The starting design is a 78-residue minibinder aimed at a GmrSD restriction endonucleases C-terminal domain-containing protein from Nitrosomonadales. Every structure and binding outcome here is a computer prediction, not a measurement.

Target: MASIPEKIFTQASEVDIDHIVPLAHAHRHGADSWTKKQRRAFANDFDNLVVVSDKTNHAKSDKALHEWLPPRKAYWCEYGKRWKHIKHKYQLISTQQEQAALNSLAKTCR

Starting design: GRVSRPVVLPSGHRVTAEVDADRETAIVEVASDASPEAKRKIRLAEAFLFQEVRGAGRPLSSEEQLQILIDLLKEMFQ

Predicted complex (target, then binder):
Amino acid sequence: MASIPEKIFTQASEVDIDHIVPLAHAHRHGADSWTKKQRRAFANDFDNLVVVSDKTNHAKSDKALHEWLPPRKAYWCEYGKRWKHIKHKYQLISTQQEQAALNSLAKTCR
Amino acid sequence: GRVSRPVVLPSGHRVTAEVDADRETAIVEVASDASPEAKRKIRLAEAFLFQEVRGAGRPLSSEEQLQILIDLLKEMFQ
């Protein structure tokens, strides 16, 4: 069956690029010891990048998932998975508060 | 004005990219059954386009912006 085309639209004034795991968070949780090359790899990793509204980007800032969650609950499962993946990939430290939040978000993956 | 171009990406995806510099918009048309990952890459390419446009230090034409978008898409879909 032939696919119907889908248009992916972006208005410049409505979008920004953000990190799932913020750079400042990473610095506080193990990245303070990284080389510049390692920091650039983390900052530019597509796994850690997301397109957000400008409003959402300001609200999130450098907060962890126990401090801030995306406003759409439908994204919580994916957000938790991506956060966990990045922290594991780069061997960043997860606190007990983060782990508790991750466990709560995993329950939304149904 | 509005400019557009059909493109075959290195992955084999067939897309149509469109930019309108006056409206500051970008559209990439892709098969609706493209994977969620492919659609995320397209949206990210569009966002990176506007980051580059903002950093250019001069206005870029629709054609210049379209070429940047196509280059970003080709890079992301290697």

The binder's third strand pairs with a target strand, with backbone hydrogen bonds joining binder Glu24, Ala26, Val28 and Val30 to target Ala12, Thr10, Ile8 and Glu6. Its first helix crosses target Ile8 and Thr10 and sets binder Leu44, Ala47 and Phe48 against a hydrophobic patch of target Ile17, Phe46, Leu49 and Val51. From the second helix, binder Met76 reaches target Phe46. Below, residues belong to the binder unless marked as the target's.

## Variant 1

True or false: A26V+E46W+A47Y and the starting design are predicted to bind about equally? False; the variant is predicted to bind far worse.

Originally, Ala26 pairs with target Thr10, Glu46 hydrogen-bonds to that same residue, and Ala47 nestles against target Ile17 and Val51. The variant cannot be placed reliably. All three replacements add bulk, so crowding is plausible, but none can be singled out.

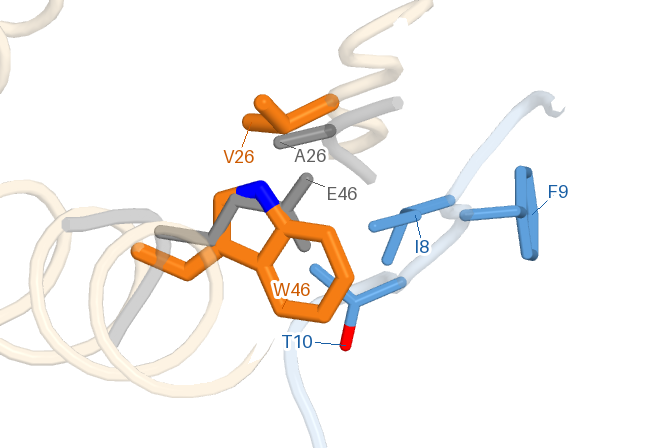
E46W and A26V near target Ile8, Phe9 and Thr10, with old side chains gray, new ones orange and target residues blue. Each close-up shows one of several predicted models, with close polar atoms joined by dashes; the text counts only contacts that most of the models share.

## Variant 2

What does V28I+L44Y do to complex formation? It is predicted to be strongly disfavoured.

Val28 pairs with target Ile8, and Leu44 sits among target Phe46, Leu49 and Val51. No dependable arrangement emerges after the change. Tyrosine's rigid ring and hydroxyl may fit this greasy patch poorly, though the larger strand residue could also contribute.

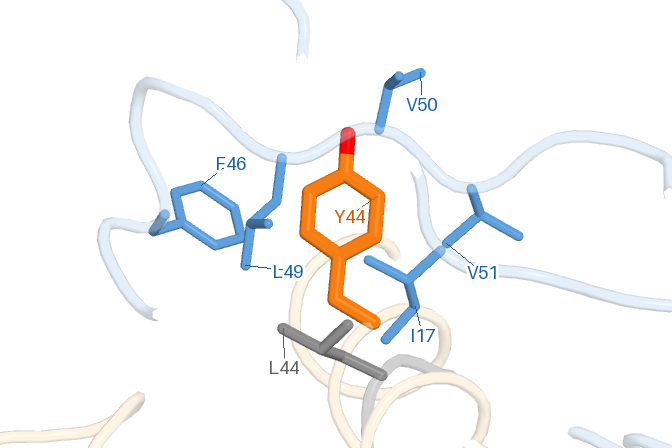
L44Y among target Ile17, Phe46, Leu49 and Val51.

## Variant 3

Would you regret ordering R23K+E24W+E46L, or not? Probably; predicted binding gets worse.

Lys23 grazes target Gln11 as arginine does, and Trp24 keeps the backbone bond to target Ala12 while leaning against it. Leu46 still touches target Ile8 and Thr10 but cannot make glutamate's hydrogen bonds. Nearby, Arg43 lets go of target Ile8, Phe9 and Val51. These losses may outweigh new bonds from Arg40 and Arg54 to the target backbone.

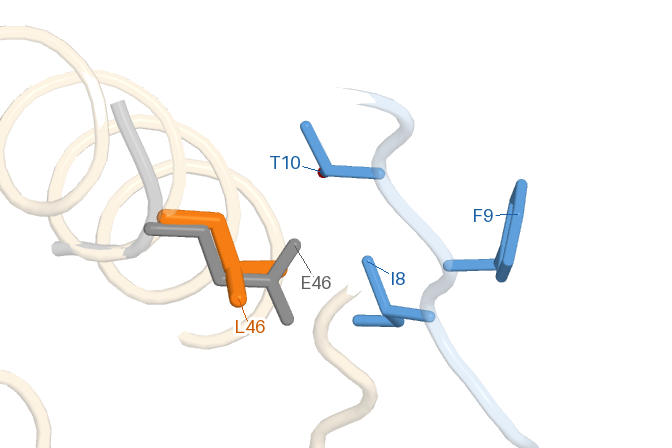
E46L beside target Ile8, Phe9 and Thr10.

## Variant 4

How does E24T+E29R+D33Q bind compared with the starting design? It is modelled to bind more weakly.

Thr24 preserves the pairing with target Ala12, but the strand's other end loosens. Glu29 rests against target Pro5 and Lys7, whereas Arg29 only skims them, perhaps repelled by the lysine. Gln33 loses aspartate's hydrogen bond to target Ser3, and Ser32 loses its bonds to target Ile4.

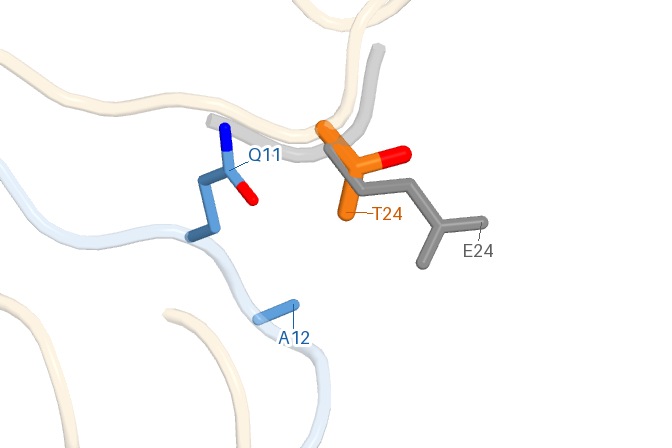
E24T beside target Gln11 and Ala12.

## Variant 5

What verdict would you give E29I+F48N? Strongly unfavourable; predicted binding drops sharply.

Glu29 lies against target Pro5 and Lys7, and Phe48 covers target Ile17 and Leu49. The variant has no trustworthy placement to inspect, but a small, polar asparagine would probably cover that hydrophobic surface poorly.

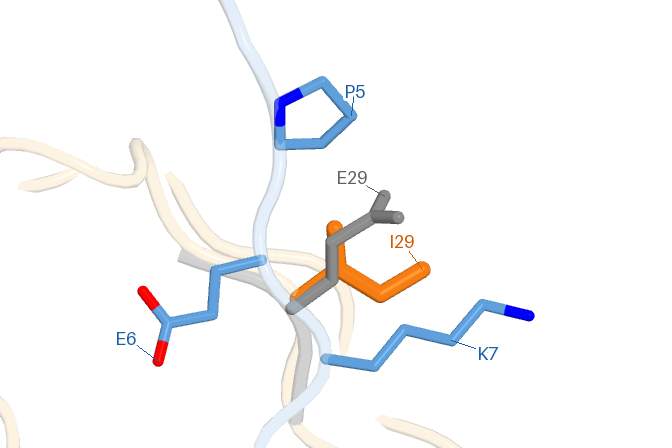
E29I beside target Pro5, Glu6 and Lys7.

## Variant 6

True or false: I27D+E46T+M76V and the starting design are predicted to bind about equally? True, so the starting design remains the best design so far.

Asp27 keeps isoleucine's contact with target Phe9 but not with target Lys7, and Val76 still reaches target Phe46. Thr46 touches target Thr10 without glutamate's hydrogen bonds, while Arg54 gains a bond to the backbone of target Ala12. The Glu46 bonds therefore seem dispensable, or at least replaceable.

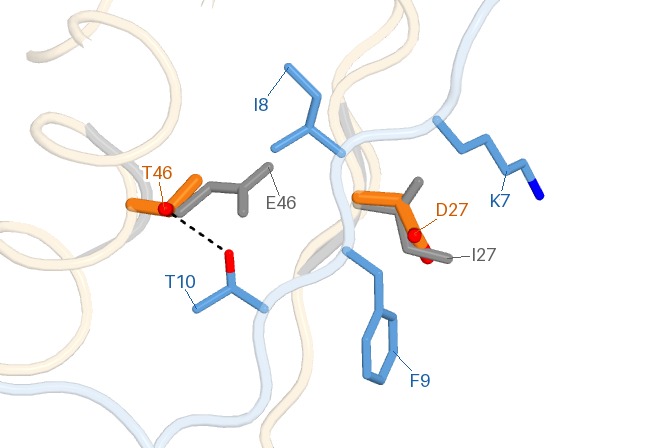
E46T and I27D along target Lys7, Ile8, Phe9 and Thr10.

## Variant 7

How does T25Q+I42K+E46F affect complex formation? The complex is predicted to be heavily disfavoured.

Beforehand, Thr25 contacts target Phe9 and Gln11, and both Ile42 and Glu46 meet target Ile8. Afterwards, the binder's position is uncertain. A charge beside the target's isoleucine could be costly, as could a large ring between the helix and the target strand.

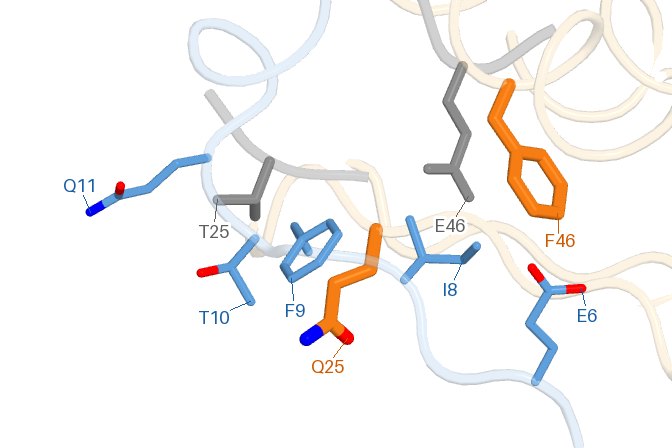
E46F and T25Q near target Ile8, Phe9, Thr10 and Gln11.

## Variant 8

Would you regret ordering K41L+E52R, or not? You would not; predicted binding improves, and both replacements are carried forward in the best design so far.

Neither original residue has a steady target contact. Leu41 now brushes target Phe46, while Arg52 still has no steady partner there. Elsewhere, Glu37 gains a salt bridge with target Arg82, and Arg40 bonds to the backbone of target Leu49. The pair may help indirectly by settling the first helix, though their contributions cannot be separated.

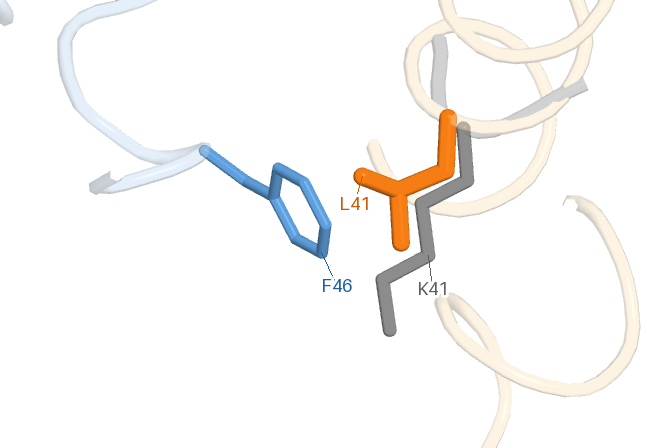
K41L beside target Phe46.

## Variant 9

How does V28Y+D33L bind compared with the best design so far? It is expected to bind far more weakly.

Tyr28 retains the backbone bond to target Ile8, but Leu33 gives up a faint contact with target Ser3. Ser32 loses its bonds to target Ile4, and Lys39 no longer lies against target Glu6. Either a bulky strand residue or a hydrophobic loop residue might unsettle this end of the interface.

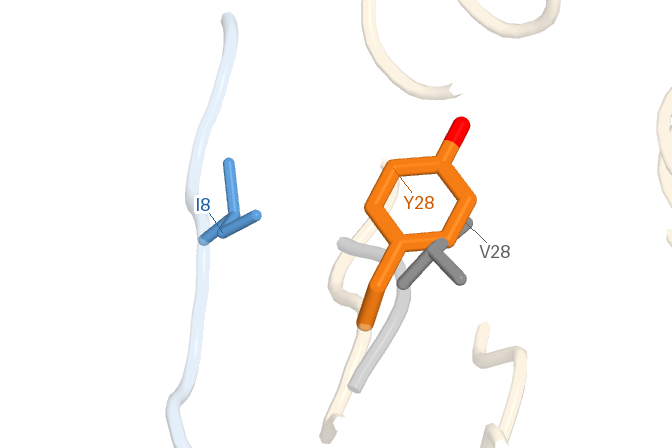
V28Y beside target Ile8.

## Variant 10

What is your verdict on A31M+F50Q? Very unfavourable; computed binding falls steeply.

Ala31 lightly meets target Ser3 through Glu6, and Phe50 lies over target Thr10 and Ala12. The variant yields no reliable complex. Losing the ring may uncover the paired strands, and methionine may be too long for the loop.

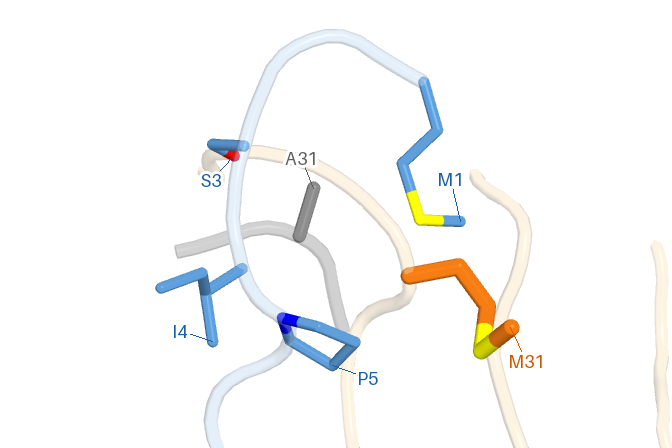
A31M, laid onto the earlier design's pose, near target Met1, Ser3, Ile4 and Pro5.

## Variant 11

True or false: A26G+L41A+E46I matches the best design so far? False; its predicted binding is far worse.

Gly26 still pairs with target Thr10, although glycine's flexibility tends to destabilize strands. Ala41 loses the light touch on target Phe46, and the salt bridge from Glu37 to target Arg82 disappears. Ile46 contacts target Ile8 and Thr10 without hydrogen bonding. Several costs may be adding up.

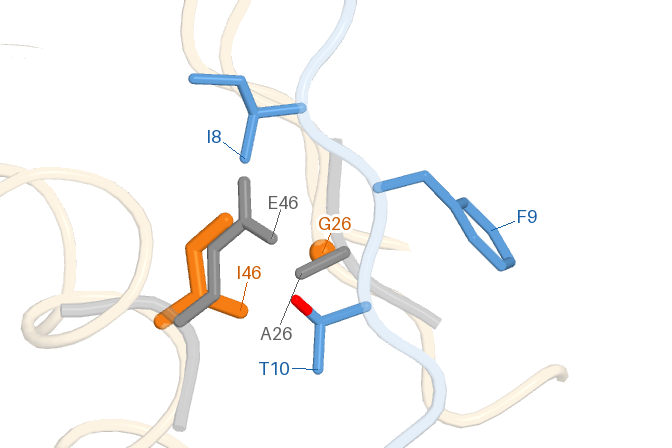
E46I and A26G beside target Ile8, Phe9 and Thr10.

## Variant 12

What happens to complex formation with V28L+L44Y? It is predicted to be greatly disfavoured.

In the best design so far, Val28 pairs with target Ile8, and Leu44 contacts target Ile17, Phe46, Leu49 and Val51. As in variant 2, no convincing placement survives. The shared Tyr44 is the natural suspect, but both variants also enlarge Val28.

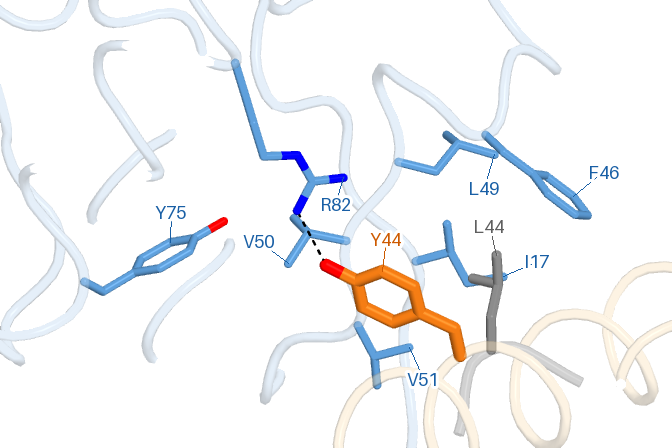
L44Y with target Ile17, Phe46, Leu49, Val51, Tyr75 and Arg82.

## Variant 13

Would you regret ordering I42L+E46Q+M76R, or not? Probably; binding is predicted to weaken.

Leu42 only grazes target Ile8, which isoleucine meets firmly. Gln46 keeps a hydrogen bond to target Thr10 and adds one to the backbone of target Ile8. Arg76 still contacts target Phe46 but brings a charge to a hydrophobic spot. Poorer nonpolar contact is a plausible explanation.

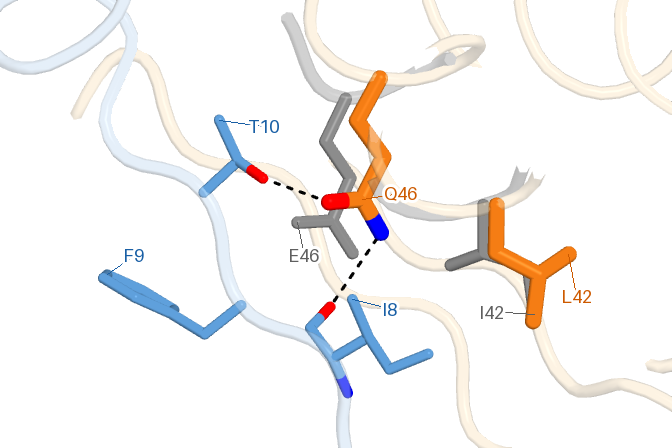
E46Q and I42L beside target Ile8, Phe9 and Thr10.

## Variant 14

How does E29F+S32F+R40V compare with the best design so far? It is modelled to bind much more weakly.

Phe29 keeps contact with target Lys7 but loses target Pro5. Phe32 forfeits serine's hydrogen bonds to target Ser3 and Ile4, and Val40 cannot make arginine's bonds to the backbone of target Phe46 and Leu49. The Glu37 salt bridge also goes. These edges of the interface appear ill suited to this set of hydrophobic groups.

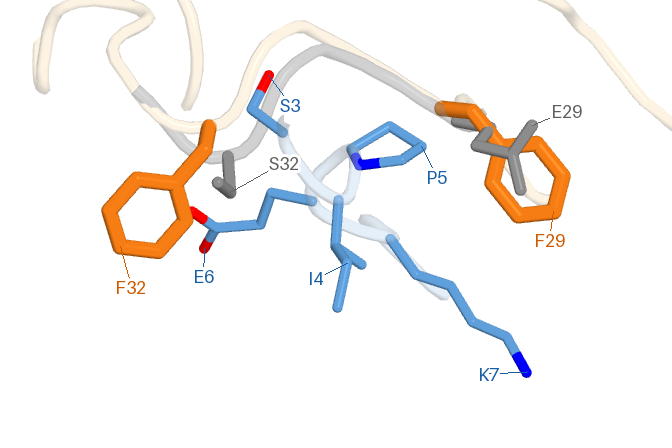
S32F and E29F along target Ser3 through Lys7.

## Variant 15

What verdict would you give R14D+E46A+F48M? Favourable; predicted binding goes up, and all three replacements join the best design so far.

Position 14 has no steady target contact before or after. Ala46 gives up glutamate's hydrogen bonds but still touches target Thr10, perhaps avoiding the cost of partly burying a charge. Flexible Met48 keeps target Ile17 and trades target Leu49 for target Phe46. Val30 gains contact with target Ile8 and Glu75 with target Phe46, although the Glu37 salt bridge is lost. A better hydrophobic fit is plausible, but no single replacement can take the credit.

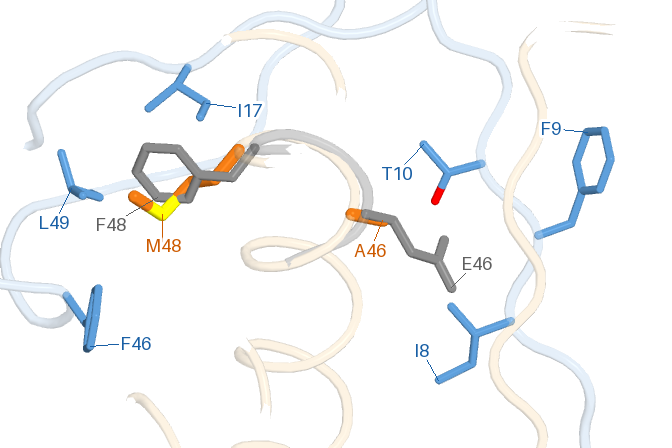
F48M and E46A near target Ile8, Thr10, Ile17, Phe46 and Leu49.

## Variant 16

True or false: D14R+A46Q+M76A matches the best design so far? False; it is predicted to bind worse.

Restored Arg14 has no steady target contact. Gln46 adds hydrogen bonds to target Ile8 and Thr10, while Arg40 loses its bond to the backbone of target Phe46. Ala76 still touches that phenylalanine but probably covers less of it than methionine does. The contacts do not clearly identify the cause.

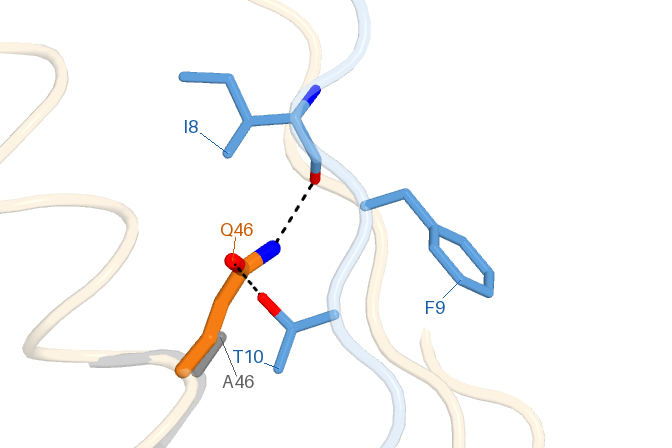
A46Q beside target Ile8, Phe9 and Thr10.

## Variant 17

What does R23K+S32A+A46Q do to complex formation? It is predicted to leave it about unchanged, and the replacements are not kept.

Lys23 preserves the backbone bond to target Gln11. Ser32 makes only glancing contacts by this stage, so alanine has little to lose. Gln46 again bonds to target Ile8 and Thr10, and Glu29 gains a salt bridge with target Lys7, while Val30 loses its side-chain contact with target Ile8. The extra polar bonds bring no net gain, and glutamine alone seems unlikely to explain variant 16.

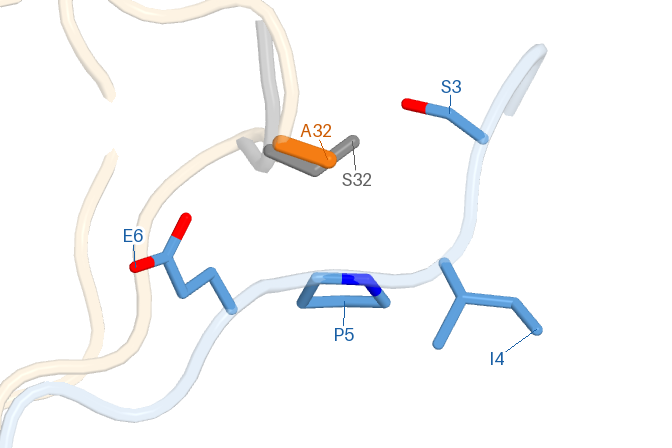
S32A beside target Ser3, Ile4, Pro5 and Glu6.

## What this target wants

The best design overall is variant 15, which carries R14D+K41L+E46A+F48M+E52R and is predicted to bind far better than the start.

Final design: GRVSRPVVLPSGHDVTAEVDADRETAIVEVASDASPEAKRLIRLAAAMLFQRVRGAGRPLSSEEQLQILIDLLKEMFQ

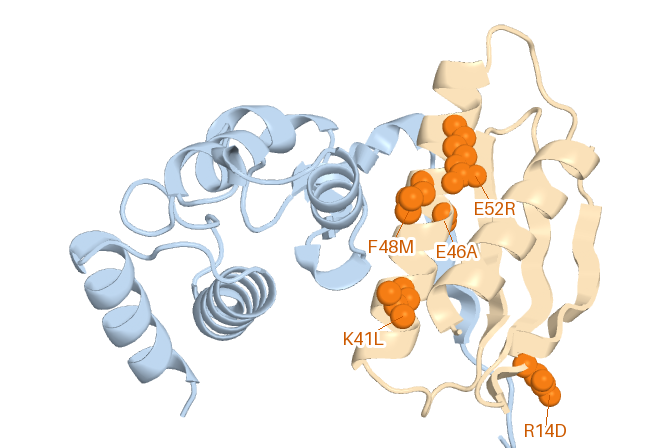
The whole final complex, with the target pale blue, the binder pale orange and side chains that differ from the start as orange spheres.

The predictions favour a binder strand that pairs through positions 24, 26, 28 and 30 with the target backbone from Glu6 to Ala12. Alanine at 26 and valine at 28 are the safest choices, since every variant altering either fares far worse, though always alongside other replacements.

They also favour nonpolar cover: Leu44, Ala47 and Met48 on the patch formed by target Ile17, Phe46, Leu49 and Val51, Ile42 on target Ile8, Phe50 over target Thr10 and Ala12, and Met76 on target Phe46. Position 46 does well with alanine and seems to tolerate threonine or glutamine. At the rim, Lys39 forms a salt bridge with target Glu6, while Arg40 and Arg54 reach the target backbone. Asp14, Leu41 and Arg52 accompany the gains with little or no direct contact.

With the caution that no replacement is tested alone, the predictions argue against aromatic bulk at 28, 44, 46 or 47, leucine or isoleucine at 46, polar groups at 42, 48 or 50, and trading the polar residues at 29, 32 and 40 together for hydrophobic ones.